The target is acylphosphatase: MKHLNITVKGRVQGVSYRAATKAVADQLGVKGFIRNEPGGDVFIEAEGDKLSLEMFLEWCHEGPEHANVNLVESHEGELKNYRNFEIVKKSL

The starting antibody Fv, numbered sequentially along each chain: VH: QVQLVQSGAEVKKPGASVKVSCKASGYLFLISTMEWVRQAPRQGLEWMGEIHPLLNDIRLNQKFKDRVTMTRDTSTSTVYMELSSLRSEDTAVYYCARLKSSGRLVYWGQGTLVTVSS VL: DIVMTQTPLSLSVTPGQPASISCRSSQSLVDSFGVSWLYWYLHKPGQPPQLLIYEASNRFSGVPDRFSGSGSGTDFTLKISRVEAEDVGVYYCMQALQGPRTFGGGTKVEIK

The two are predicted to dock like this:
């Protein structure tokens, strides 16, 4: 079990990226969250086994049809033991 | 290297069905949508539908949705397109293609000729 | 369905001369972000279709710079600045704004 912090850059907001990514994460058994960032990026925390995270990261580079992914950056972090994968709305 | 290898040419009678396979290699099969496009001699290119292998999400051109079934076998990295109730106007070359971001159909199978003779 | 109309149906071009192909859609292909979902493919005899231009004007990797796409809204153009022998085939525009994807009727390009 590993934890990745992922930043996705490009045309990735308003193109169903978060919804599509949650569907992929749920099928892969990847836990964590995804949110839109100010400035147009998407931020993801993802936890899973090595194979699931490799597939998940490749998904992040691909994105849904109407997205245009320019860059995916990832870094390992400490496990937070998420139980689900959730879309996080902007907080107040 | 990405490859899409399709099943061989078929000759069918009107009213029969055909099932065309498309075996993928060289990329993560599960995460990319597979498109089906045909080319009839006088009609040009026509989109038939698509399947996402991981999610099993299927979208069909309404023209064909009563006659087309799309499936996949994740263990063999293969998608299938089955067209039923064949007519002479279904004579065409059938292609699978991998969908990439920004709507790009970059990698295509070699094509499968289906001939429907009456 | 979005109807795509290509003109001309065929072109016979002297080698080294320019060619221009028009594509018109029955409705705007521009999304709320200003992206034009218009694509150009070349279908050479005996080969699968190949992508030339995506999102109206972006040349796909490896496509020679003699190919260019332009236009917006409902009117789009593919230009070949100097036609070469390997450019022979049928050119198709395609829209991917909404399903079903739809293609133009094709433009056959031949060398005189």
């Amino acid at each position: 079990m590993k934890h990745l912090n992922i930043t996705v850059k490009g045309r990735v907001q308003g193109v169903s990226y978060r919804a599509a990514t949650k569907a992929v994460a749920d099928q892969l058994g990847v836990k964590g969250f995804i949110r839109n960032e100010p400035g147009g990026d998407v931020f993801i925390e993802a936890e899973g086994d090595k194979l699931s995270l490799e597939m998940f990261l490749e998904w992040c580079h691909e994105g849904p049809e109407h997205a245009n992914v320019n860059l995916v950056e990832s870094h390992e972090g400490e496990l937070k033991n998420y139980r689900n994968f959730e879309i996080v709305k902007k907080s107040l | 290297q990405v490859q899409l290898v399709q099943s061989g040419a078929e000759v069918k009678k009107p009213g029969a069905s055909v099932k065309v396979s498309c075996k993928a290699s060289g990329y993560l099969f599960l995460i990319s949508t597979m498109e089906w496009v045909r080319q009839a001699p006088r009609q040009g290119l026509e989109w038939m539908g698509e399947i996402h292998p991981l999610l099993n999400d299927i979208r069909l051109n309404q023209k064909f949705k009563d006659r087309v079934t799309m499936t996949r076998d994740t263990s063999t990295s293969t998608v299938y397109m089955e067209l039923s109730s064949l007519r002479s106007e279904d004579t065409a070359v059938y292609y699978c293609a991998r969908l990439k971001s920004s709507g790009r159909l970059v990698y295509w199978g070699q094509g499968t000729l289906v001939t429907v003779s009456s | 369905d979005i109807v795509m109309t290509q003109t001309p149906l065929s072109l016979s071009v002297t080698p080294g001369q320019p060619a221009s192909i028009s594509c018109r859609s029955s409705q705007s292909l521009v999304d709320s972000f200003g992206v034009s979902w218009l694509y150009w493919y070349l279908h050479k005899p005996g080969q699968p279709p190949q992508l030339l231009i995506y999102e109206a004007s972006n040349r796909f990797s490896g496509v020679p710079d003699r190919f260019s796409g332009s236009g917006s809204g409902t009117d789009f153009t593919l230009k070949i600045s100097r036609v070469e022998a390997e450019d022979v085939g049928v050119y198709y525009c395609m829209q991917a704004l909404q399903g079903p994807r739809t293609f133009g009727g094709g433009t056959k390009v031949e060398i005189k």

All structures and outcomes described here come from computation, and none has been measured.

As a result of VL Trp37Phe, predicted affinity increases. The CDR-L1 tryptophan lies against the target's Arg11 and His66, whereas phenylalanine keeps only the His66 contact. The smaller ring may sit more comfortably there, though the contacts alone do not explain the gain. This variant becomes the incumbent, the best design so far, on which new mutations are made and judged.

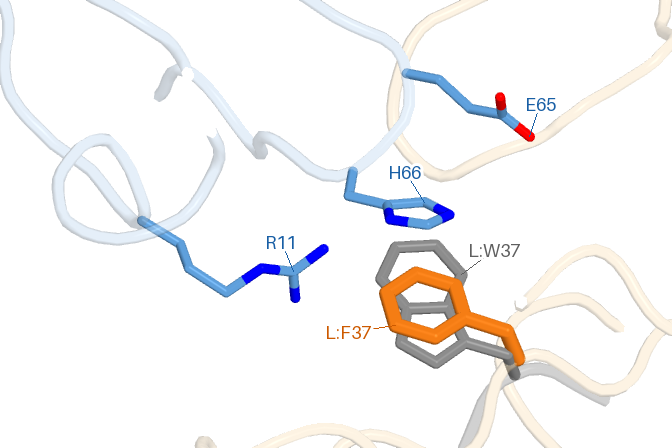
VL Trp37Phe beside target Arg11, Glu65 and His66, with the old side chain gray, the new one orange and target residues blue. Throughout, dashed lines are the polar contacts of just the one model drawn; the text counts only contacts that most of the models share.

Following VL Gly99Leu, the modelled complex is about equally stable. Neither residue makes lasting contact with the target from this CDR-L3 position, so the added hydrophobic surface apparently has nothing to bury against. The incumbent keeps its glycine.

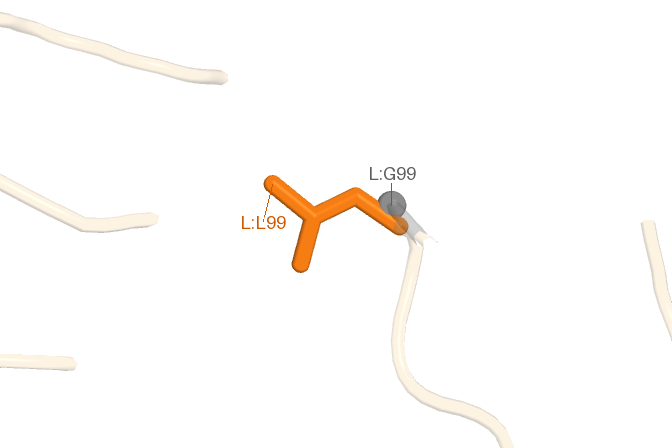
VL Gly99Leu, with no target residue near enough to draw.

The combination VH Gly103His/VL Phe33Gly greatly hurts predicted binding. In CDR-H3, the glycine makes a backbone-to-backbone hydrogen bond with target Glu65. Histidine instead presses against and hydrogen-bonds to target Glu65 and His66, while VL Ala96 loses its backbone bond to that His66. The CDR-L1 mutation also removes a ring from target Gly14. Either crowding or lost packing could be responsible, and a new salt bridge from VH Arg59 to target Glu65 does not compensate.

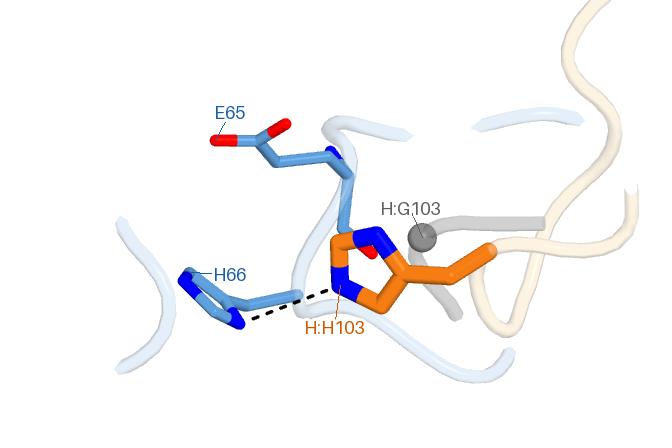
VH Gly103His beside target Glu65 and His66.

When you put VH Leu30Phe into the binder, predicted affinity falls. Both side chains rest on Met55 in a target helix, so no lost contact accounts for this. The rigid, broader ring may simply fit this CDR-H1 site less well than leucine, which stays.

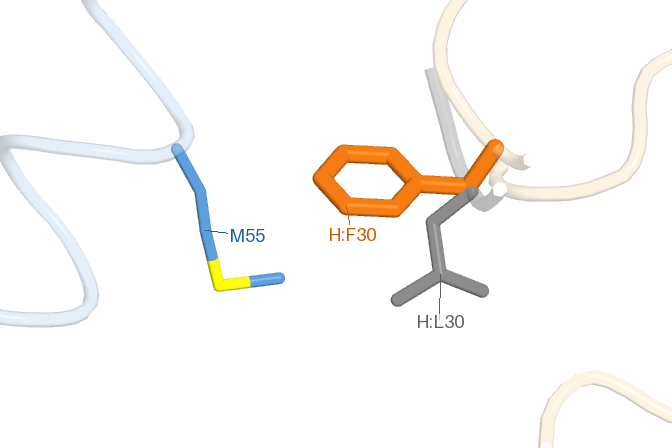
VH Leu30Phe beside target Met55.

As a result of VH Leu55Glu, computed affinity drops sharply. This CDR-H2 leucine covers Ala23 and Gln27 on a target helix, but glutamate only grazes Ala23. Neighbouring contacts rearrange, with some new packing, yet VH Leu54 leaves target Leu28 and VH Arg98 loses its salt bridge to target Glu62. A carboxylate is costly to take out of water, which probably makes it a poor substitute on this patch.

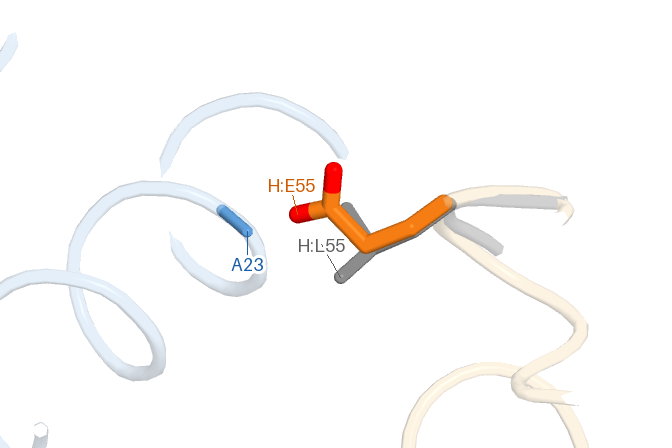
VH Leu55Glu near target Ala23, with the old binder overlaid on the new pose.

Following VL Phe37Asn/Leu97Ser, the complex is predicted to be less stable. Asparagine scarcely reaches target His66, where phenylalanine sat firmly, and serine gives up the CDR-L3 leucine's faint touch on the same residue. The backbone bond from VL Ala96 to that histidine also disappears, although VL Phe33 picks up target Val15. Looser enclosure of the histidine is a plausible cause, but the two mutations' effects cannot be separated.

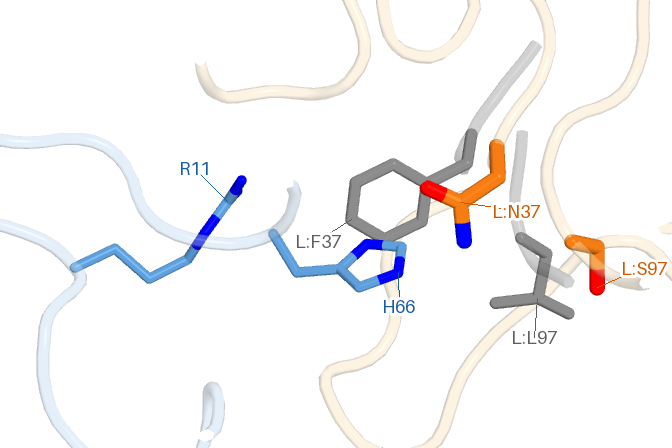
VL Phe37Asn/Leu97Ser with target Arg11 and His66.

Evaluated next, VH Leu99Val hurts modelled binding. Leucine extends from CDR-H3 to lie against target Glu65, while the shorter valine merely brushes target Glu62. VH Glu35 also ends up near target Glu65, bringing two negative charges together. Reach seems to matter here, since valine is hydrophobic too and still falls short.

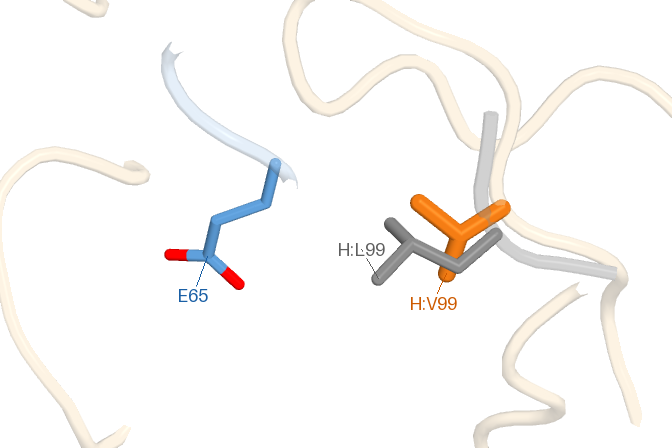
VH Leu99Val beside target Glu65.

When you put VH Leu28Arg/His52Phe into the binder, predicted affinity rises. In CDR-H1, leucine touches target Met55 and Glu58; arginine gives up the former but adds a salt bridge to the latter. In CDR-H2, histidine hardly meets target Trp59, whereas phenylalanine settles against both Trp59 and Val24. VH Ile31 also gains contact with target Met55. Charge pairing and hydrophobic burial could each contribute, and both mutations enter the incumbent.

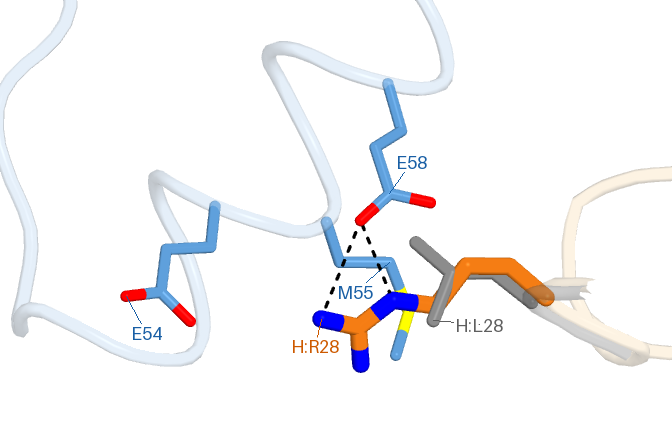
VH Leu28Arg beside target Glu54, Met55 and Glu58.

With VH Leu30Ile/Arg98Lys, computed affinity holds. Isoleucine still meets target Met55, and lysine preserves the CDR-H3 salt bridge to target Glu62. Nearby, VH Arg28 replaces VH Ile31 against that methionine, and VH Lys100 loses its own bridge to that glutamate. The conservative pair appears tolerated but offers no advantage, so it is not carried forward.

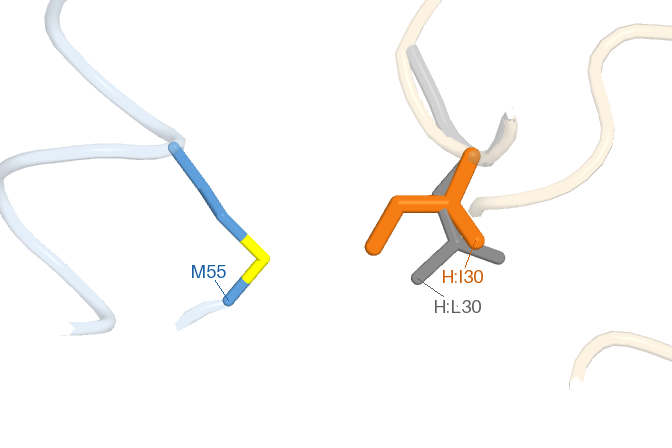
VH Leu30Ile beside target Met55.

Following VH Ile31Val/Ser102Gln, the modelled complex is less stable. The CDR-H1 isoleucine spans target Met55, Glu58 and Trp59, of which valine retains only Glu58. In CDR-H3, glutamine keeps serine's backbone bonds to target Glu65 and Ala67 and adds contact with Asn68. New salt bridges form elsewhere, while VL Phe33 leaves target Gln13. The lost hydrophobic packing at VH 31 is a likely cost, though this pair does not isolate it.

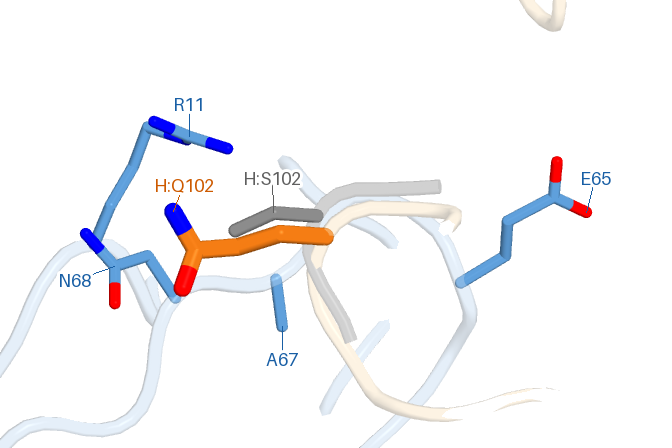
VH Ser102Gln with target Arg11, Glu65, Ala67 and Asn68.

The combination VH Gly103Tyr/VL Glu55Asp hurts predicted binding. Tyrosine forfeits glycine's backbone bond to target Glu65 without finding a stable partner, and the CDR-L2 salt bridge to target Arg11 breaks. VH Ile31, Leu99 and Lys100 lose contacts too. Such scattered losses suggest that the bulky ring displaces CDR-H3, but the aspartate may share the blame.

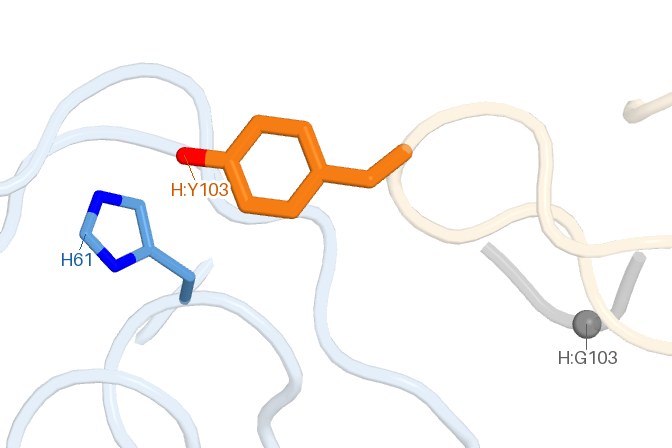
VH Gly103Tyr near target His61, with the old binder overlaid on the new pose.

When you put VL Leu97Val into the binder, expected affinity holds. Both residues only skim target His66, so this side chain probably contributes little. VH Ser102 gains a hydrogen bond to the backbone of target Ala67 without evident benefit, and the incumbent is unchanged.

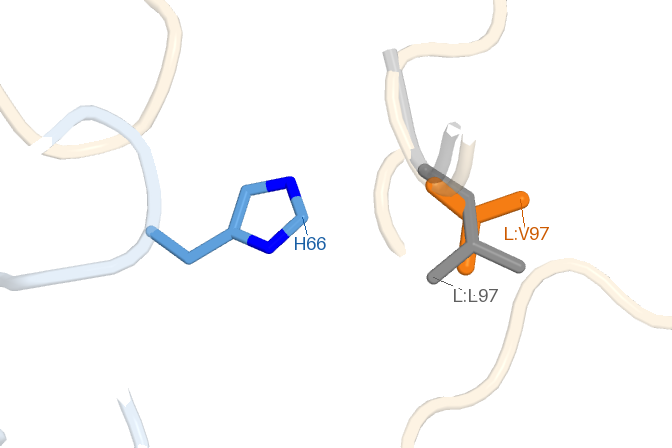
VL Leu97Val near target His66.

As a result of VH Ile31Trp, predicted affinity decreases steeply. Isoleucine nestles among target Met55, Glu58 and Trp59, where an indole may be too large to fit. The variant cannot be placed reliably on the target, so that explanation rests on the old contacts alone.

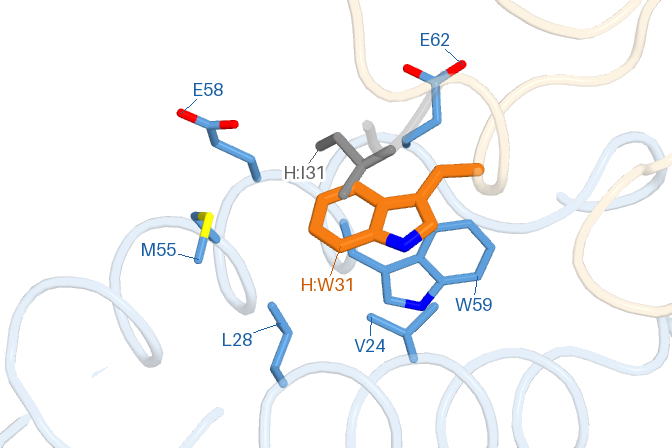
VH Ile31Trp with target Val24, Leu28, Met55, Glu58, Trp59 and Glu62.

Following VH Ile31Phe/Ser101Thr, the computed complex is far less stable. Phenylalanine retains isoleucine's partners, and threonine rests on target Glu62, which serine only brushed. Around them, however, VH Leu30, Leu54 and Lys100 part from target Met55, Leu28 and Glu62, respectively. Together with the tryptophan result, this suggests that a ring at VH 31 wedges the surfaces apart, although threonine's role is unresolved.

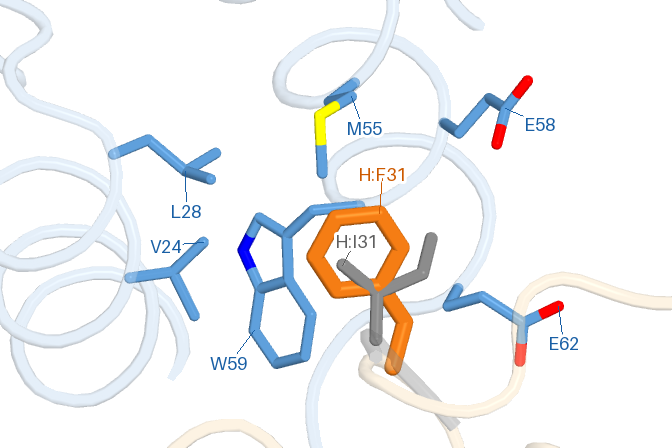
VH Ile31Phe with target Val24, Leu28, Met55, Glu58, Trp59 and Glu62.

Evaluated together, VH Leu54Gln/Arg98Glu severely hurt predicted binding. No dependable bound arrangement emerges, so the new contacts are unknown. In the incumbent, the CDR-H2 leucine covers target Val24, Gln27 and Leu28, and the arginine pairs with target Glu62. A polar amide on a largely hydrophobic patch and an acid facing another acid could each be damaging.

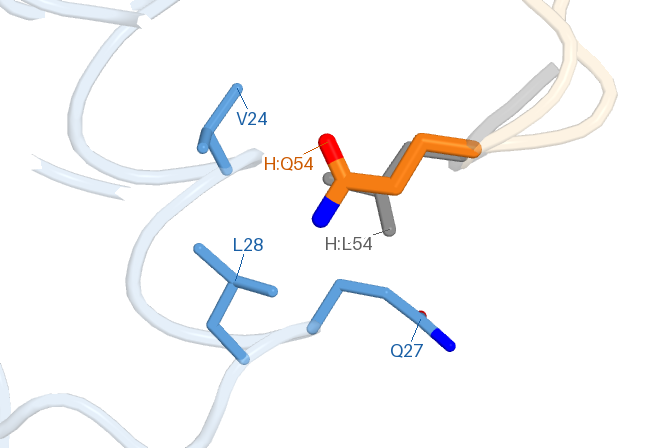
VH Leu54Gln with target Val24, Gln27 and Leu28, the variant overlaid on the earlier design's pose.

When you put VL Glu55Asp into the binder alone, modelled affinity falls. The salt bridge to target Arg11 survives this time, so the contacts offer no direct explanation. Aspartate is one methylene shorter and may make the same pairing with poorer geometry. Glutamate stays.

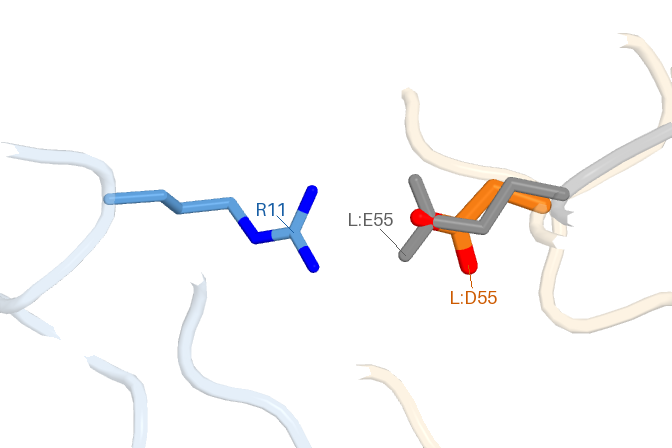
VL Glu55Asp beside target Arg11.

As a result of VH Gly103Ala/VL Ala96Ser, predicted affinity increases. The contacts are unchanged: VH 103 bonds backbone to backbone with target Glu65, and the backbone of VL 96 in CDR-L3 bonds to target His66. Alanine might stiffen its loop without the bulk of histidine or tyrosine, or serine might steady its surroundings, but neither can be credited alone. Both join the incumbent.

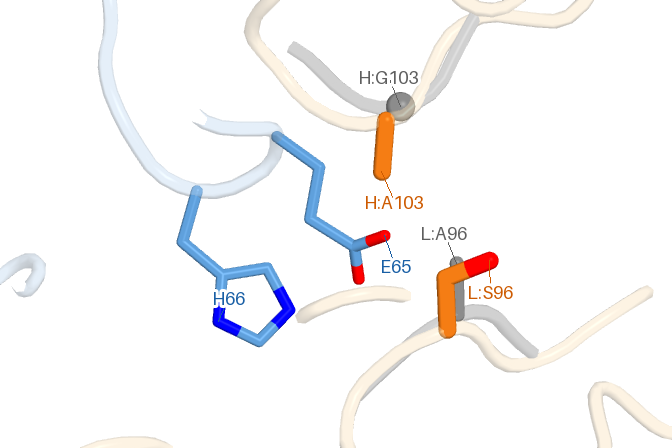
VH Gly103Ala/VL Ala96Ser beside target Glu65 and His66.

The best design overall carries VH Leu28Arg/His52Phe/Gly103Ala and VL Trp37Phe/Ala96Ser. Its interface is modelled with confidence, and it is predicted to bind far better than the starting Fv.

Its sequence is: VH: QVQLVQSGAEVKKPGASVKVSCKASGYRFLISTMEWVRQAPRQGLEWMGEIFPLLNDIRLNQKFKDRVTMTRDTSTSTVYMELSSLRSEDTAVYYCARLKSSARLVYWGQGTLVTVSS VL: DIVMTQTPLSLSVTPGQPASISCRSSQSLVDSFGVSFLYWYLHKPGQPPQLLIYEASNRFSGVPDRFSGSGSGTDFTLKISRVEAEDVGVYYCMQSLQGPRTFGGGTKVEIK

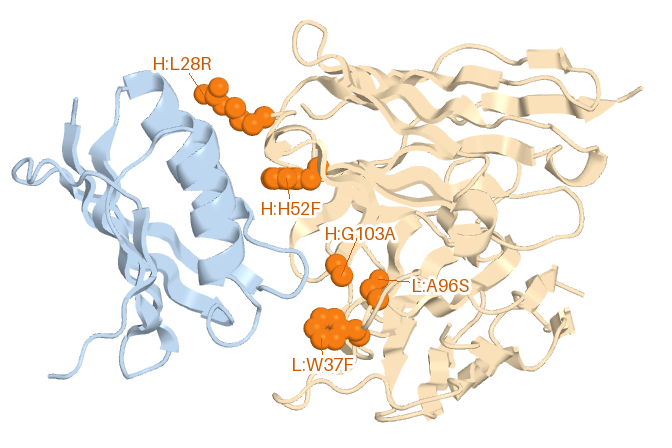
The whole final complex, with the target pale blue, the binder pale orange and side chains that differ from the start as orange spheres.

Against this target's helices, the predictions favor closely fitted hydrophobic side chains. VH Leu54 and Leu55 cover the target patch of Ala23, Val24, Gln27 and Leu28, while VH Phe52 meets target Val24 and Trp59. An aliphatic residue at VH 30 and isoleucine at VH 31 suit the surface around target Met55. Complementary charges complete this region, with VH Arg28 facing target Glu54 and Glu58, and basic residues at VH 98 and 100 facing target Glu62.

Along the target's loop from Glu65 to Ala67, the predictions favor backbone hydrogen bonds from VH 102, VH 103 and VL 96, all small residues in the best design. VH Leu99 and VL Arg101 engage target Glu65, VL Phe37 rests on target His66, and VL Glu55 reaches target Arg11 on a strand.

The predictions argue against an acid at VH 55, aromatic rings at VH 30 or 31, and shorter side chains at VH 99 or VL 55. With less certainty, because the mutations came in pairs, they also discourage bulk at VH 103, valine at VH 31, a polar residue at VH 54, an acid at VH 98, and removing the rings at VL 33 or 37.